# Nanobody design against a HypC/HybG/HupF family chaperone

The target is a HypC/HybG/HupF family hydrogenase formation chaperone from a Candidatus Bathyarchaeota archaeon.

Target sequence: MCWGVPARVLKLEKFKALVDFGGGIEREVLVAVEDLKVGDYVIVHAGIAISKIDKEEALKVLEAYMDMTIQLAREDGLNEEDVKQYYRELMSEISGGINHE

Starting nanobody, numbered sequentially: EVQLVESGGGLVRAGGSLRLSCAASLRSRLFGFASFGWFRQDPGKEREFVAAIISIIDDTSYPDSVKGRFTISKDNARNAVYLQMNNLKPEDTAVYYCAVSLVPSPRPESFAYWGQGTQVTVSS

This is the structural model for those sequences.
């Protein structure tokens, strides 16, 4: 809710876009940025694409989500390996390559 | 260790309603970040996905079998997840489980932590 989430534009209309959050999660969002194109990365907040970002920015935001989730999991004594695997796989899909280490 | 405790199950006539609750023993920050799901299972069958909240994107997911009849919601202040079930049918009879995932995925295999379940029985 209160956090912006990276997504990739799959389809685009004048004021709406279908975006892919990864993991098979596709959602329609409102568009509040100029010059958006299919394939662009955006930050989505409260159902609105509010910022355009590049791949490197998307990866940094995803890494921040991974790190925060791991920290919170440790505080509650929960297993962090599923979190690592999910985010590393998602970041690998964005970079178009195999994860190193 | 996380604990999930379901309640609110019972016997109800077809066409009726029930509200299931799930109390989660998560710290408030993780509760607001985690994804939650409801699943159901008949004896001898695989667990069936019923509803999910994907907290990071503030969105919900339902299969066609319950869409429009069931609503998942949560209360961050109470660390509780709910399933409102309306227009119940005999085929909704099952044990209902609350589950939590630390990742924003609706896939059942992403849910690592499960409650003990609550029985819902819908009579014709």
């Amino acid at each position: 809710m209160c956090w912006g989430v990276p997504a990739r534009v799959l389809k685009l209309e004048k004021f709406k876009a279908l975006v892919d959050f990864g993991g098979g999660i596709e959602r329609e969002v409102l568009v509040a940025v100029e010059d958006l194109k299919v394939g662009d990365y955006v930050i989505v907040h409260a159902g609105i694409a509010i910022s355009k970002i590049d791949k490197e920015e998307a990866l940094k935001v995803l890494e921040a989500y991974m790190d925060m989730t791991i920290q919170l999991a440790r505080e509650d004594g929960l297993n962090e390996e599923d979190v690592k695997q999910y985010y590393r796989e998602l970041m690998s899909e964005i970079s178009g390559g195999i994860n190193h280490e | 260790e996380v604990q999930l405790v379901e309640s609110g199950g019972g016997l109800v006539r077809a066409g009726g309603s029930l509200r299931l609750s799930c109390a989660a023993s998560l710290r408030s920050r993780l509760f607001g970040f985690a994804s939650f799901g409801w699943f159901r299972q008949d004896p001898g069958k695989e667990r069936e996905f019923v509803a999910a909240i994907i907290s990071i994107i503030d969105d919900t997911s339902y299969p066609d079998s319950v869409k429009g009849r069931f609503t998942i919601s949560k209360d961050n202040a109470r660390n509780a997840v709910y399933l409102q079930m309306n227009n119940l049918k005999p085929e909704d009879t099952a044990v209902y489980y609350c589950a939590v995932s630390l990742v924003p995925s609706p896939r059942p295999e992403s849910f690592a932590y499960w409650g003990q379940g609550t029985q819902v029985t819908v009579s014709s």

All structures and mutation effects are inferred from computational predictions rather than measured.

## Round 1

Our calculations indicate that arginine in place of Ser61, aspartate in place of Pro104 and valine in place of Ala112 together disfavor complex formation. In the binder's CDR3, Asp104 keeps proline's backbone hydrogen bond to target Tyr86 but loses the packing against it. Arg61 and Val112, like their predecessors, only graze the target. The starting sequence remains the working design.

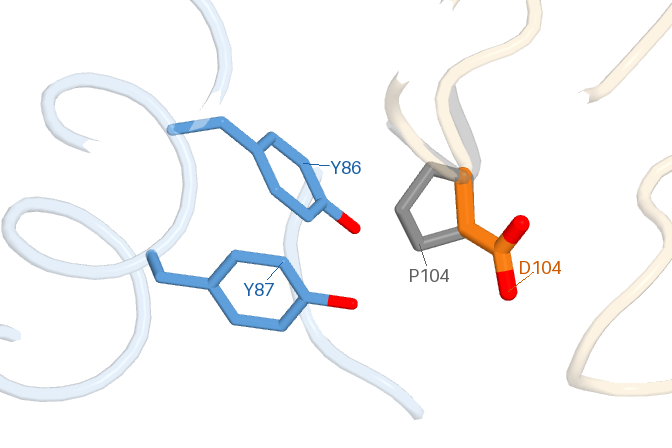
Aspartate in place of Pro104 near target Tyr86 and Tyr87, with the old side chain gray, the new one orange and target residues blue. Each close-up shows one of several predicted models, with close polar atoms joined by dashes; the text goes by what most predictions agree on, which may be fewer bonds.

## Round 2

With arginine in place of Ser61 and aspartate in place of Leu102, the binder is predicted to bind far more weakly. No reliable pose emerges. Leu102 in CDR3 normally rests against target Leu78 and Val83, and placing a charge against these nonpolar side chains is probably costly, although Arg61 may contribute.

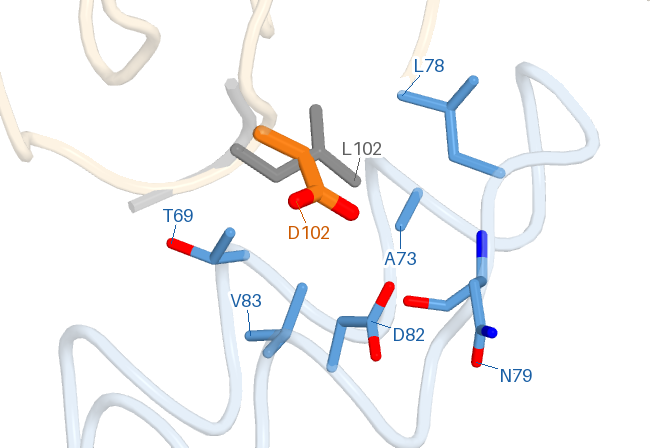
Aspartate in place of Leu102 near target Leu78 and Val83.

## Round 3

On this prediction, tyrosine in place of Arg29, tyrosine in place of Asp58 and alanine in place of Pro106 leave binding about the same. Tyr29 adds target Met1 and Met68 to its Leu72 contact. Tyr58 leaves target Met1 for Trp3, His45 and Ala46, hydrogen bonding to the Trp3 backbone. Ala106 loses contact with target Ile25, perhaps offsetting these gains. The mutations are not retained.

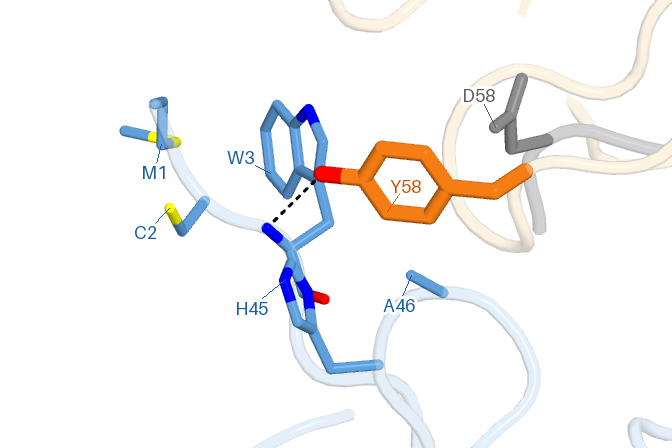
Tyrosine in place of Asp58 near target Met1, Trp3, His45 and Ala46.

## Round 4

The variant with isoleucine in place of Leu30, leucine in place of Ile56 and phenylalanine in place of Asp59 is predicted to be about as good a binder as the working design. Ile30 keeps target Leu72 but loses Asp76, while Leu56 preserves packing on target Val5 and Tyr65. Phe59 lies against target Arg27 without aspartate's salt bridge, suggesting that this charge pair is dispensable. The working design is unchanged.

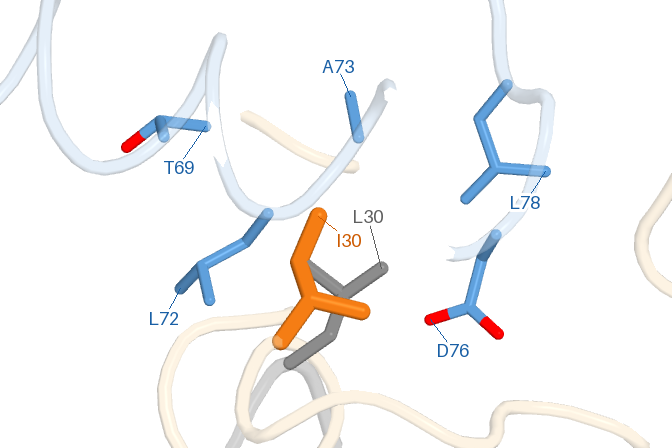
Isoleucine in place of Leu30 near target Leu72 and Asp76.

## Round 5

Our calculations indicate that asparagine in place of Leu30 and histidine in place of Tyr113 are together roughly neutral toward complex formation. Asn30 in CDR1 retains leucine's packing and adds hydrogen bonds to target Asp76 and the Leu72 backbone. His113 keeps target Leu78 but loses tyrosine's hydrogen bond to the Asn79 backbone. Gains and losses may cancel, and neither mutation is kept.

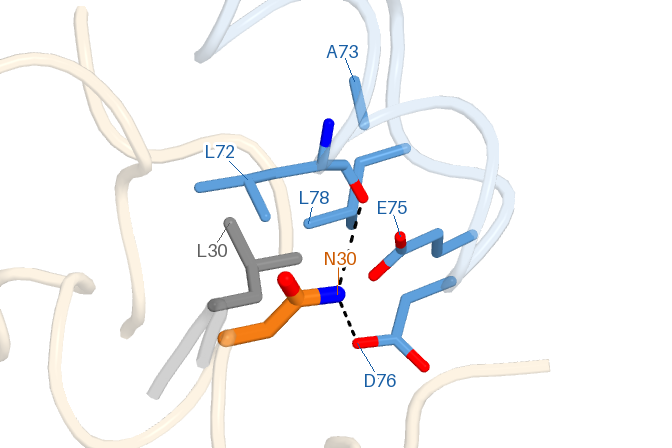
Asparagine in place of Leu30 near target Leu72 and Asp76.

## Round 6

With tyrosine in place of Leu26 and leucine in place of Pro104, the binder is expected to bind more weakly. Tyr26 settles against target Asp76, while the binder's Arg27 loses its salt bridge to that residue. Leu104 still packs on target Tyr86, but the backbone hydrogen bond passes to binder Ser105. Either the displaced arginine or the loss of proline's rigidity could be responsible.

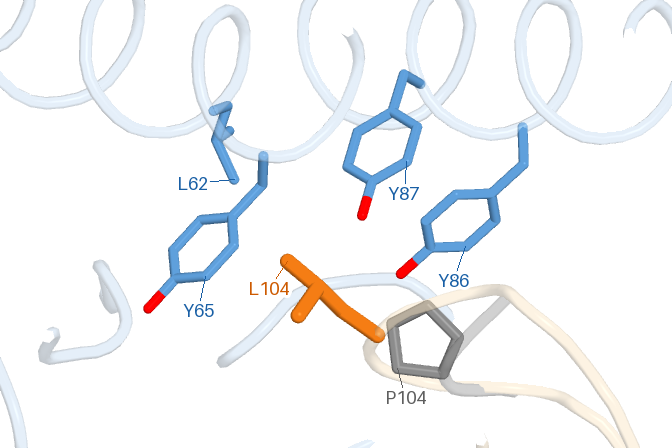
Leucine in place of Pro104 near target Tyr86 and Tyr87.

## Round 7

On this prediction, phenylalanine in place of Leu30, tryptophan in place of Phe33 and isoleucine in place of Ala112 make binding much weaker. Trp33 keeps target Tyr65, Met68 and Leu72, adds Trp3 and hydrogen bonds to Thr69. Phe30 additionally reaches target Leu78, and Ile112 only brushes Asp82. Binder Val103 loses target Val83, but the mostly richer contacts do not explain so large a decline.

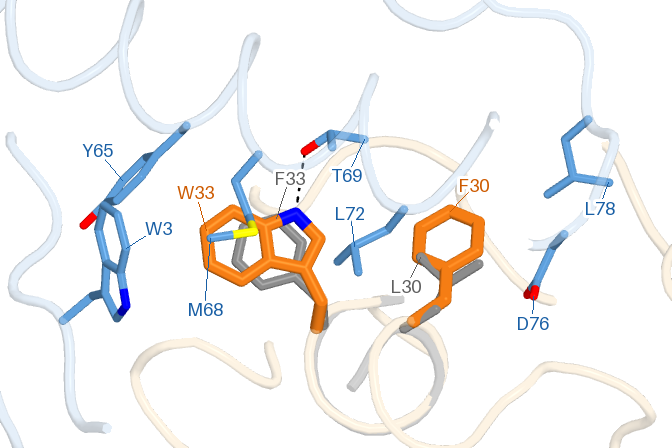
Tryptophan in place of Phe33 and phenylalanine in place of Leu30 near target Trp3, Thr69, Leu72 and Leu78.

## Round 8

The variant with leucine in place of Ile54, tyrosine in place of Ser61 and glycine in place of Ser105 is predicted to be a far worse binder than the working design. Leu54 still packs on target Ile25, Tyr61 finds no stable partner, and Gly105 loses a marginal contact with target Tyr86. These small differences leave the result unexplained, though glycine may loosen CDR3.

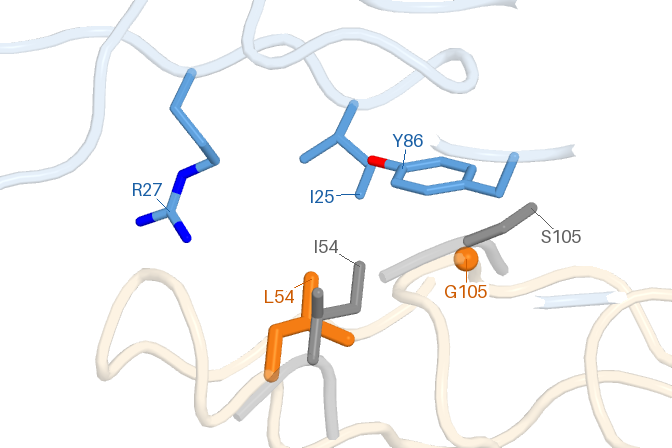
Leucine in place of Ile54 and glycine in place of Ser105 near target Ile25, Arg27 and Tyr86.

## Round 9

Our calculations indicate that methionine in place of Leu102 and isoleucine in place of Pro104 together disfavor complex formation. Met102 keeps target Leu78, but both it and binder Val103 lose Val83. Ile104 abandons target Tyr86, including the hydrogen bond, for Tyr65, Tyr87 and Leu90. Nonpolar character alone seems insufficient to preserve the fit of CDR3.

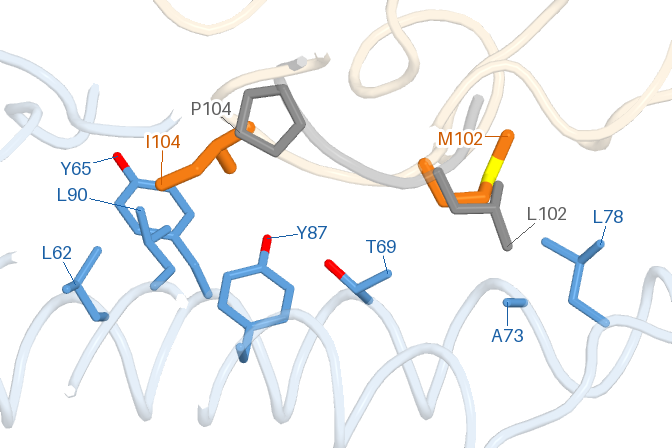
Methionine in place of Leu102 and isoleucine in place of Pro104 near target Tyr65, Leu78, Tyr87 and Leu90.

## Round 10

With aspartate in place of Ser55 and phenylalanine in place of Ile56, the binder is predicted to bind more weakly. In CDR2, position 55 still has no lasting target contact, and Phe56 meets the same target Val5 and Tyr65 as isoleucine. Target Glu75 trades a hydrogen bond with binder Arg27 for a salt bridge with binder Arg29. The contacts reveal no clear cause.

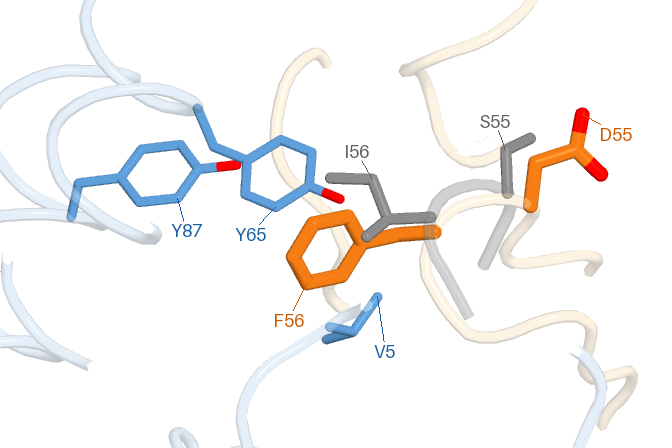
Phenylalanine in place of Ile56 and aspartate in place of Ser55 near target Val5 and Tyr65.

## Round 11

On this prediction, leucine in place of Arg29 and alanine in place of Leu102 make binding weaker. Leu29 keeps target Leu72 and adds Trp3, but removes a positive charge near the acidic end of a target helix. Ala102 touches target Leu78 and no longer reaches Val83, again suggesting that leucine fills this site better.

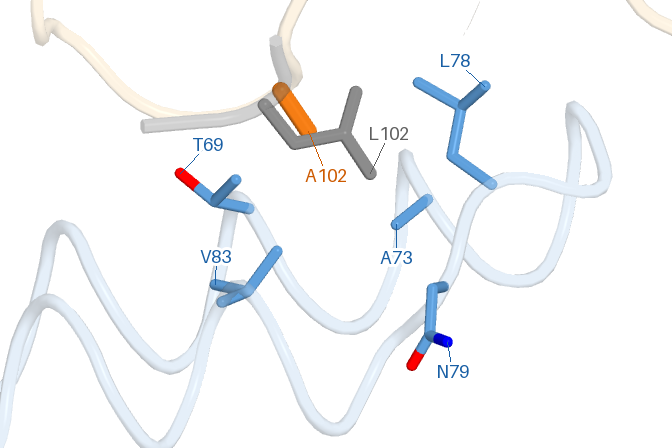
Alanine in place of Leu102 near target Leu78 and Val83.

## Round 12

The variant with leucine in place of Phe33, leucine in place of Ile57 and asparagine in place of Ala112 is predicted to be a better binder than the working design, and replaces it. Leu57 extends its nonpolar packing from target Val5 and Phe21 to Ile25. Asn112 hydrogen bonds to target Asp82, which alanine only grazed. These gains may outweigh Leu33 giving up target Tyr65 and Leu72 while keeping Met68 and adding Thr69.

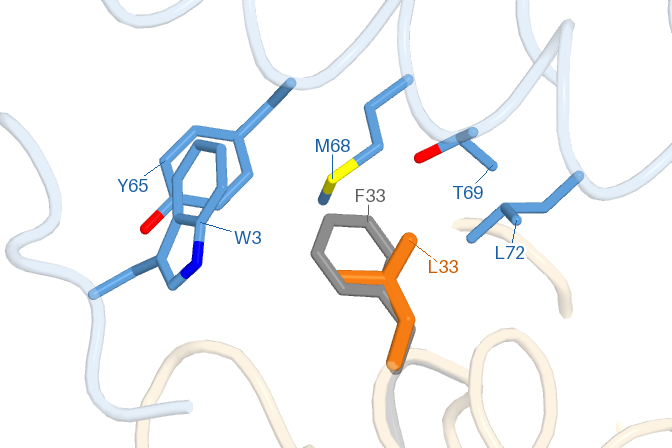
Leucine in place of Phe33 near target Tyr65, Met68, Thr69 and Leu72.

## Round 13

Our calculations indicate that glutamine in place of Gly32 and tryptophan in place of Leu33 together favor complex formation. Both enter the working design. The large indole recovers target Tyr65 and Leu72, adds Trp3 and hydrogen bonds to Thr69. Gln32, like glycine, makes no stable target contact but could influence the shape of CDR1. Trp33 makes the same contacts in round 7, so the different outcomes probably reflect the accompanying residues.

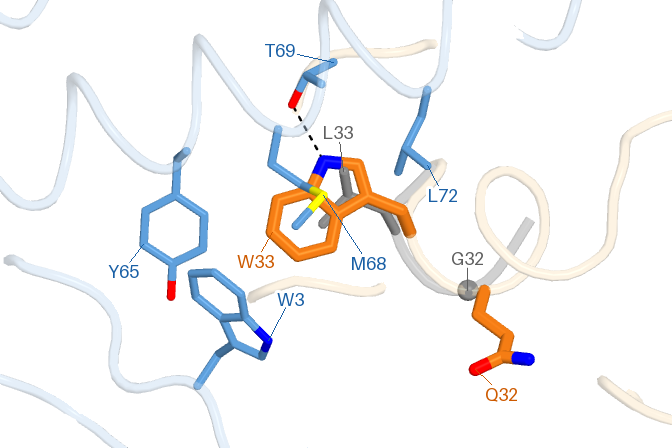
Tryptophan in place of Leu33 and glutamine in place of Gly32 near target Trp3, Tyr65, Met68, Thr69 and Leu72.

## Round 14

With tryptophan in place of Ile54 and lysine in place of Arg107, the binder is expected to bind far more weakly. Trp54 spans target Ile25 and Arg27, possibly crowding CDR2, since binder Leu57 loses Ile25 and binder Ser61 loses its hydrogen bond to Arg27. Lysine preserves the charge at position 107 but largely loses arginine's packing on target Gly23.

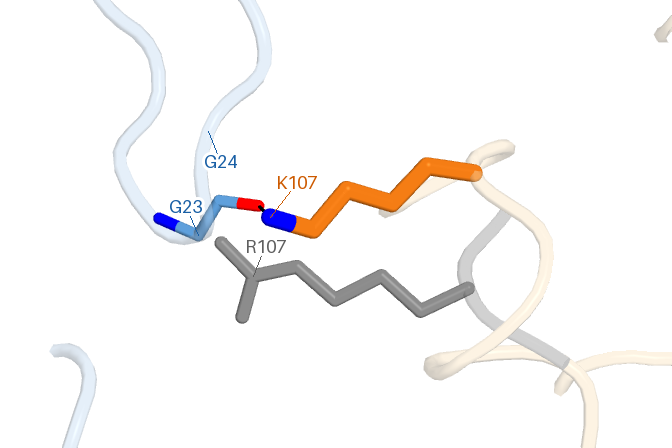
Lysine in place of Arg107 near target Gly23 and Gly24.

## Round 15

On this prediction, arginine in place of Leu57, phenylalanine in place of Arg107 and asparagine in place of Tyr113 make binding much weaker. The model cannot place this variant with confidence. The original residues pack on target Val5, Phe21 and Ile25 (Leu57), Gly23 (Arg107) and Leu78 (Tyr113). A charge in the nonpolar site at position 57 is one plausible cause.

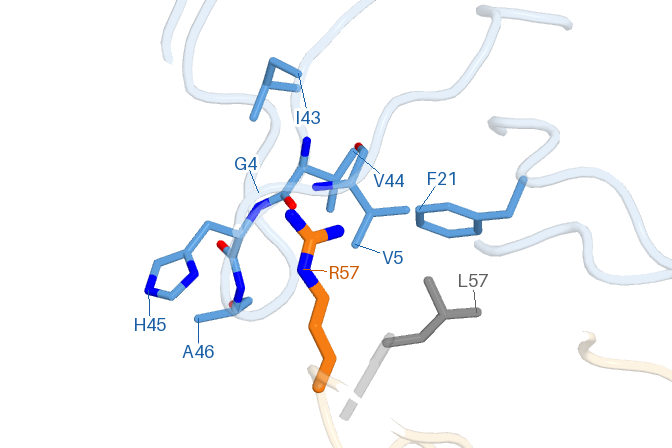
Arginine in place of Leu57, overlaid on the earlier design's pose near target Val5 and Phe21.

## Round 16

The variant with serine in place of Val103 and leucine in place of Asn112 is predicted to be a worse binder than the working design. The small, polar Ser103 keeps target Tyr86 but loses Val83, and binder Pro104 detaches from Tyr86. Leu112 touches target Asp82 but cannot replace asparagine's hydrogen bond. Either loss could weaken the hold of CDR3 on this helix.

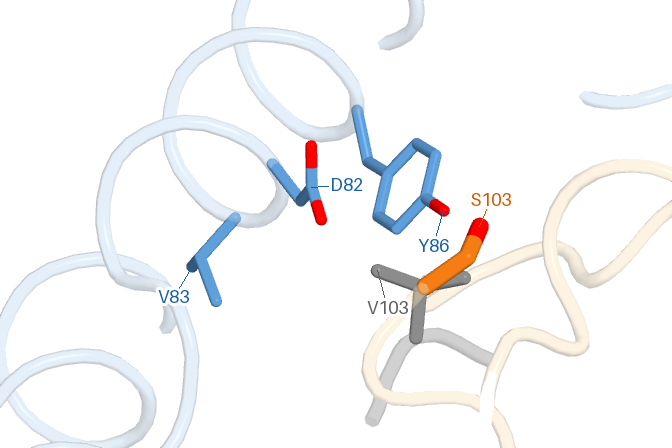
Serine in place of Val103 near target Asp82, Val83 and Tyr86.

## Round 17

Our calculations indicate that aspartate in place of Ser61 and valine in place of Pro106 together favor complex formation. Asp61 turns a hydrogen bond with target Arg27 into a salt bridge. Val106 keeps target Ile25, adds Gly24 and forms a backbone-to-backbone hydrogen bond with Gly23, plausibly using the amide hydrogen that proline lacks. Both mutations are retained, though their contributions are not separated.

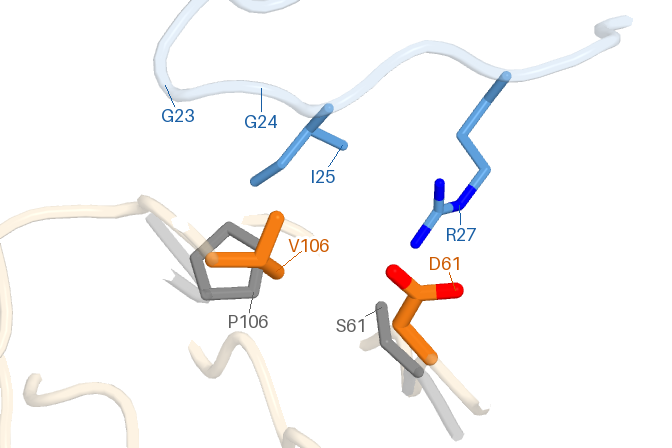
Valine in place of Pro106 and aspartate in place of Ser61 near target Gly23, Gly24, Ile25 and Arg27.

## What the predictions favor

The best design, from round 17, carries Gln32, Trp33, Leu57, Asp61, Val106 and Asn112. It is predicted to bind far better than the starting nanobody, with a confidently modelled interface.

Final sequence: EVQLVESGGGLVRAGGSLRLSCAASLRSRLFQWASFGWFRQDPGKEREFVAAIISILDDTDYPDSVKGRFTISKDNARNAVYLQMNNLKPEDTAVYYCAVSLVPSVRPESFNYWGQGTQVTVSS

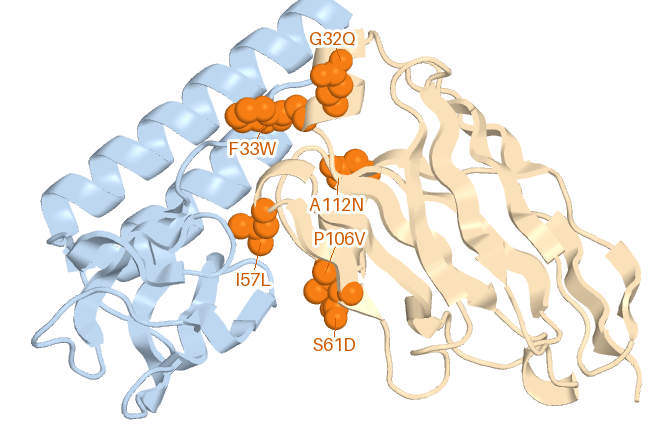
The final complex, with the target pale blue, the binder pale orange and side chains that differ from the start as orange spheres.

Because mutations are tested in groups, individual preferences remain inferences. The predictions favor close nonpolar packing at three sites. Binder Trp33 covers target Trp3, Tyr65, Met68, Thr69 and Leu72. Binder Ile54 and Leu57 together cover target Val5, Phe21 and Ile25. Binder Leu102, Val103 and Pro104 fit target Leu78, Val83 and Tyr86.

Around these sites, the predictions favor complementary polar groups: binder Arg27 and Arg29 near target Glu75 and Asp76, an acid at position 61 facing target Arg27, and a hydrogen bond donor at 112 for target Asp82. Binder Val106 and Arg107 suit the target's Gly23–Gly24 loop.

The predictions argue against charges at binder positions 57 and 102, and every variant replacing Ile54, Leu102, Val103, Pro104 or Arg107 fares worse. Added bulk deserves caution, since more contacts do not reliably mean stronger predicted binding.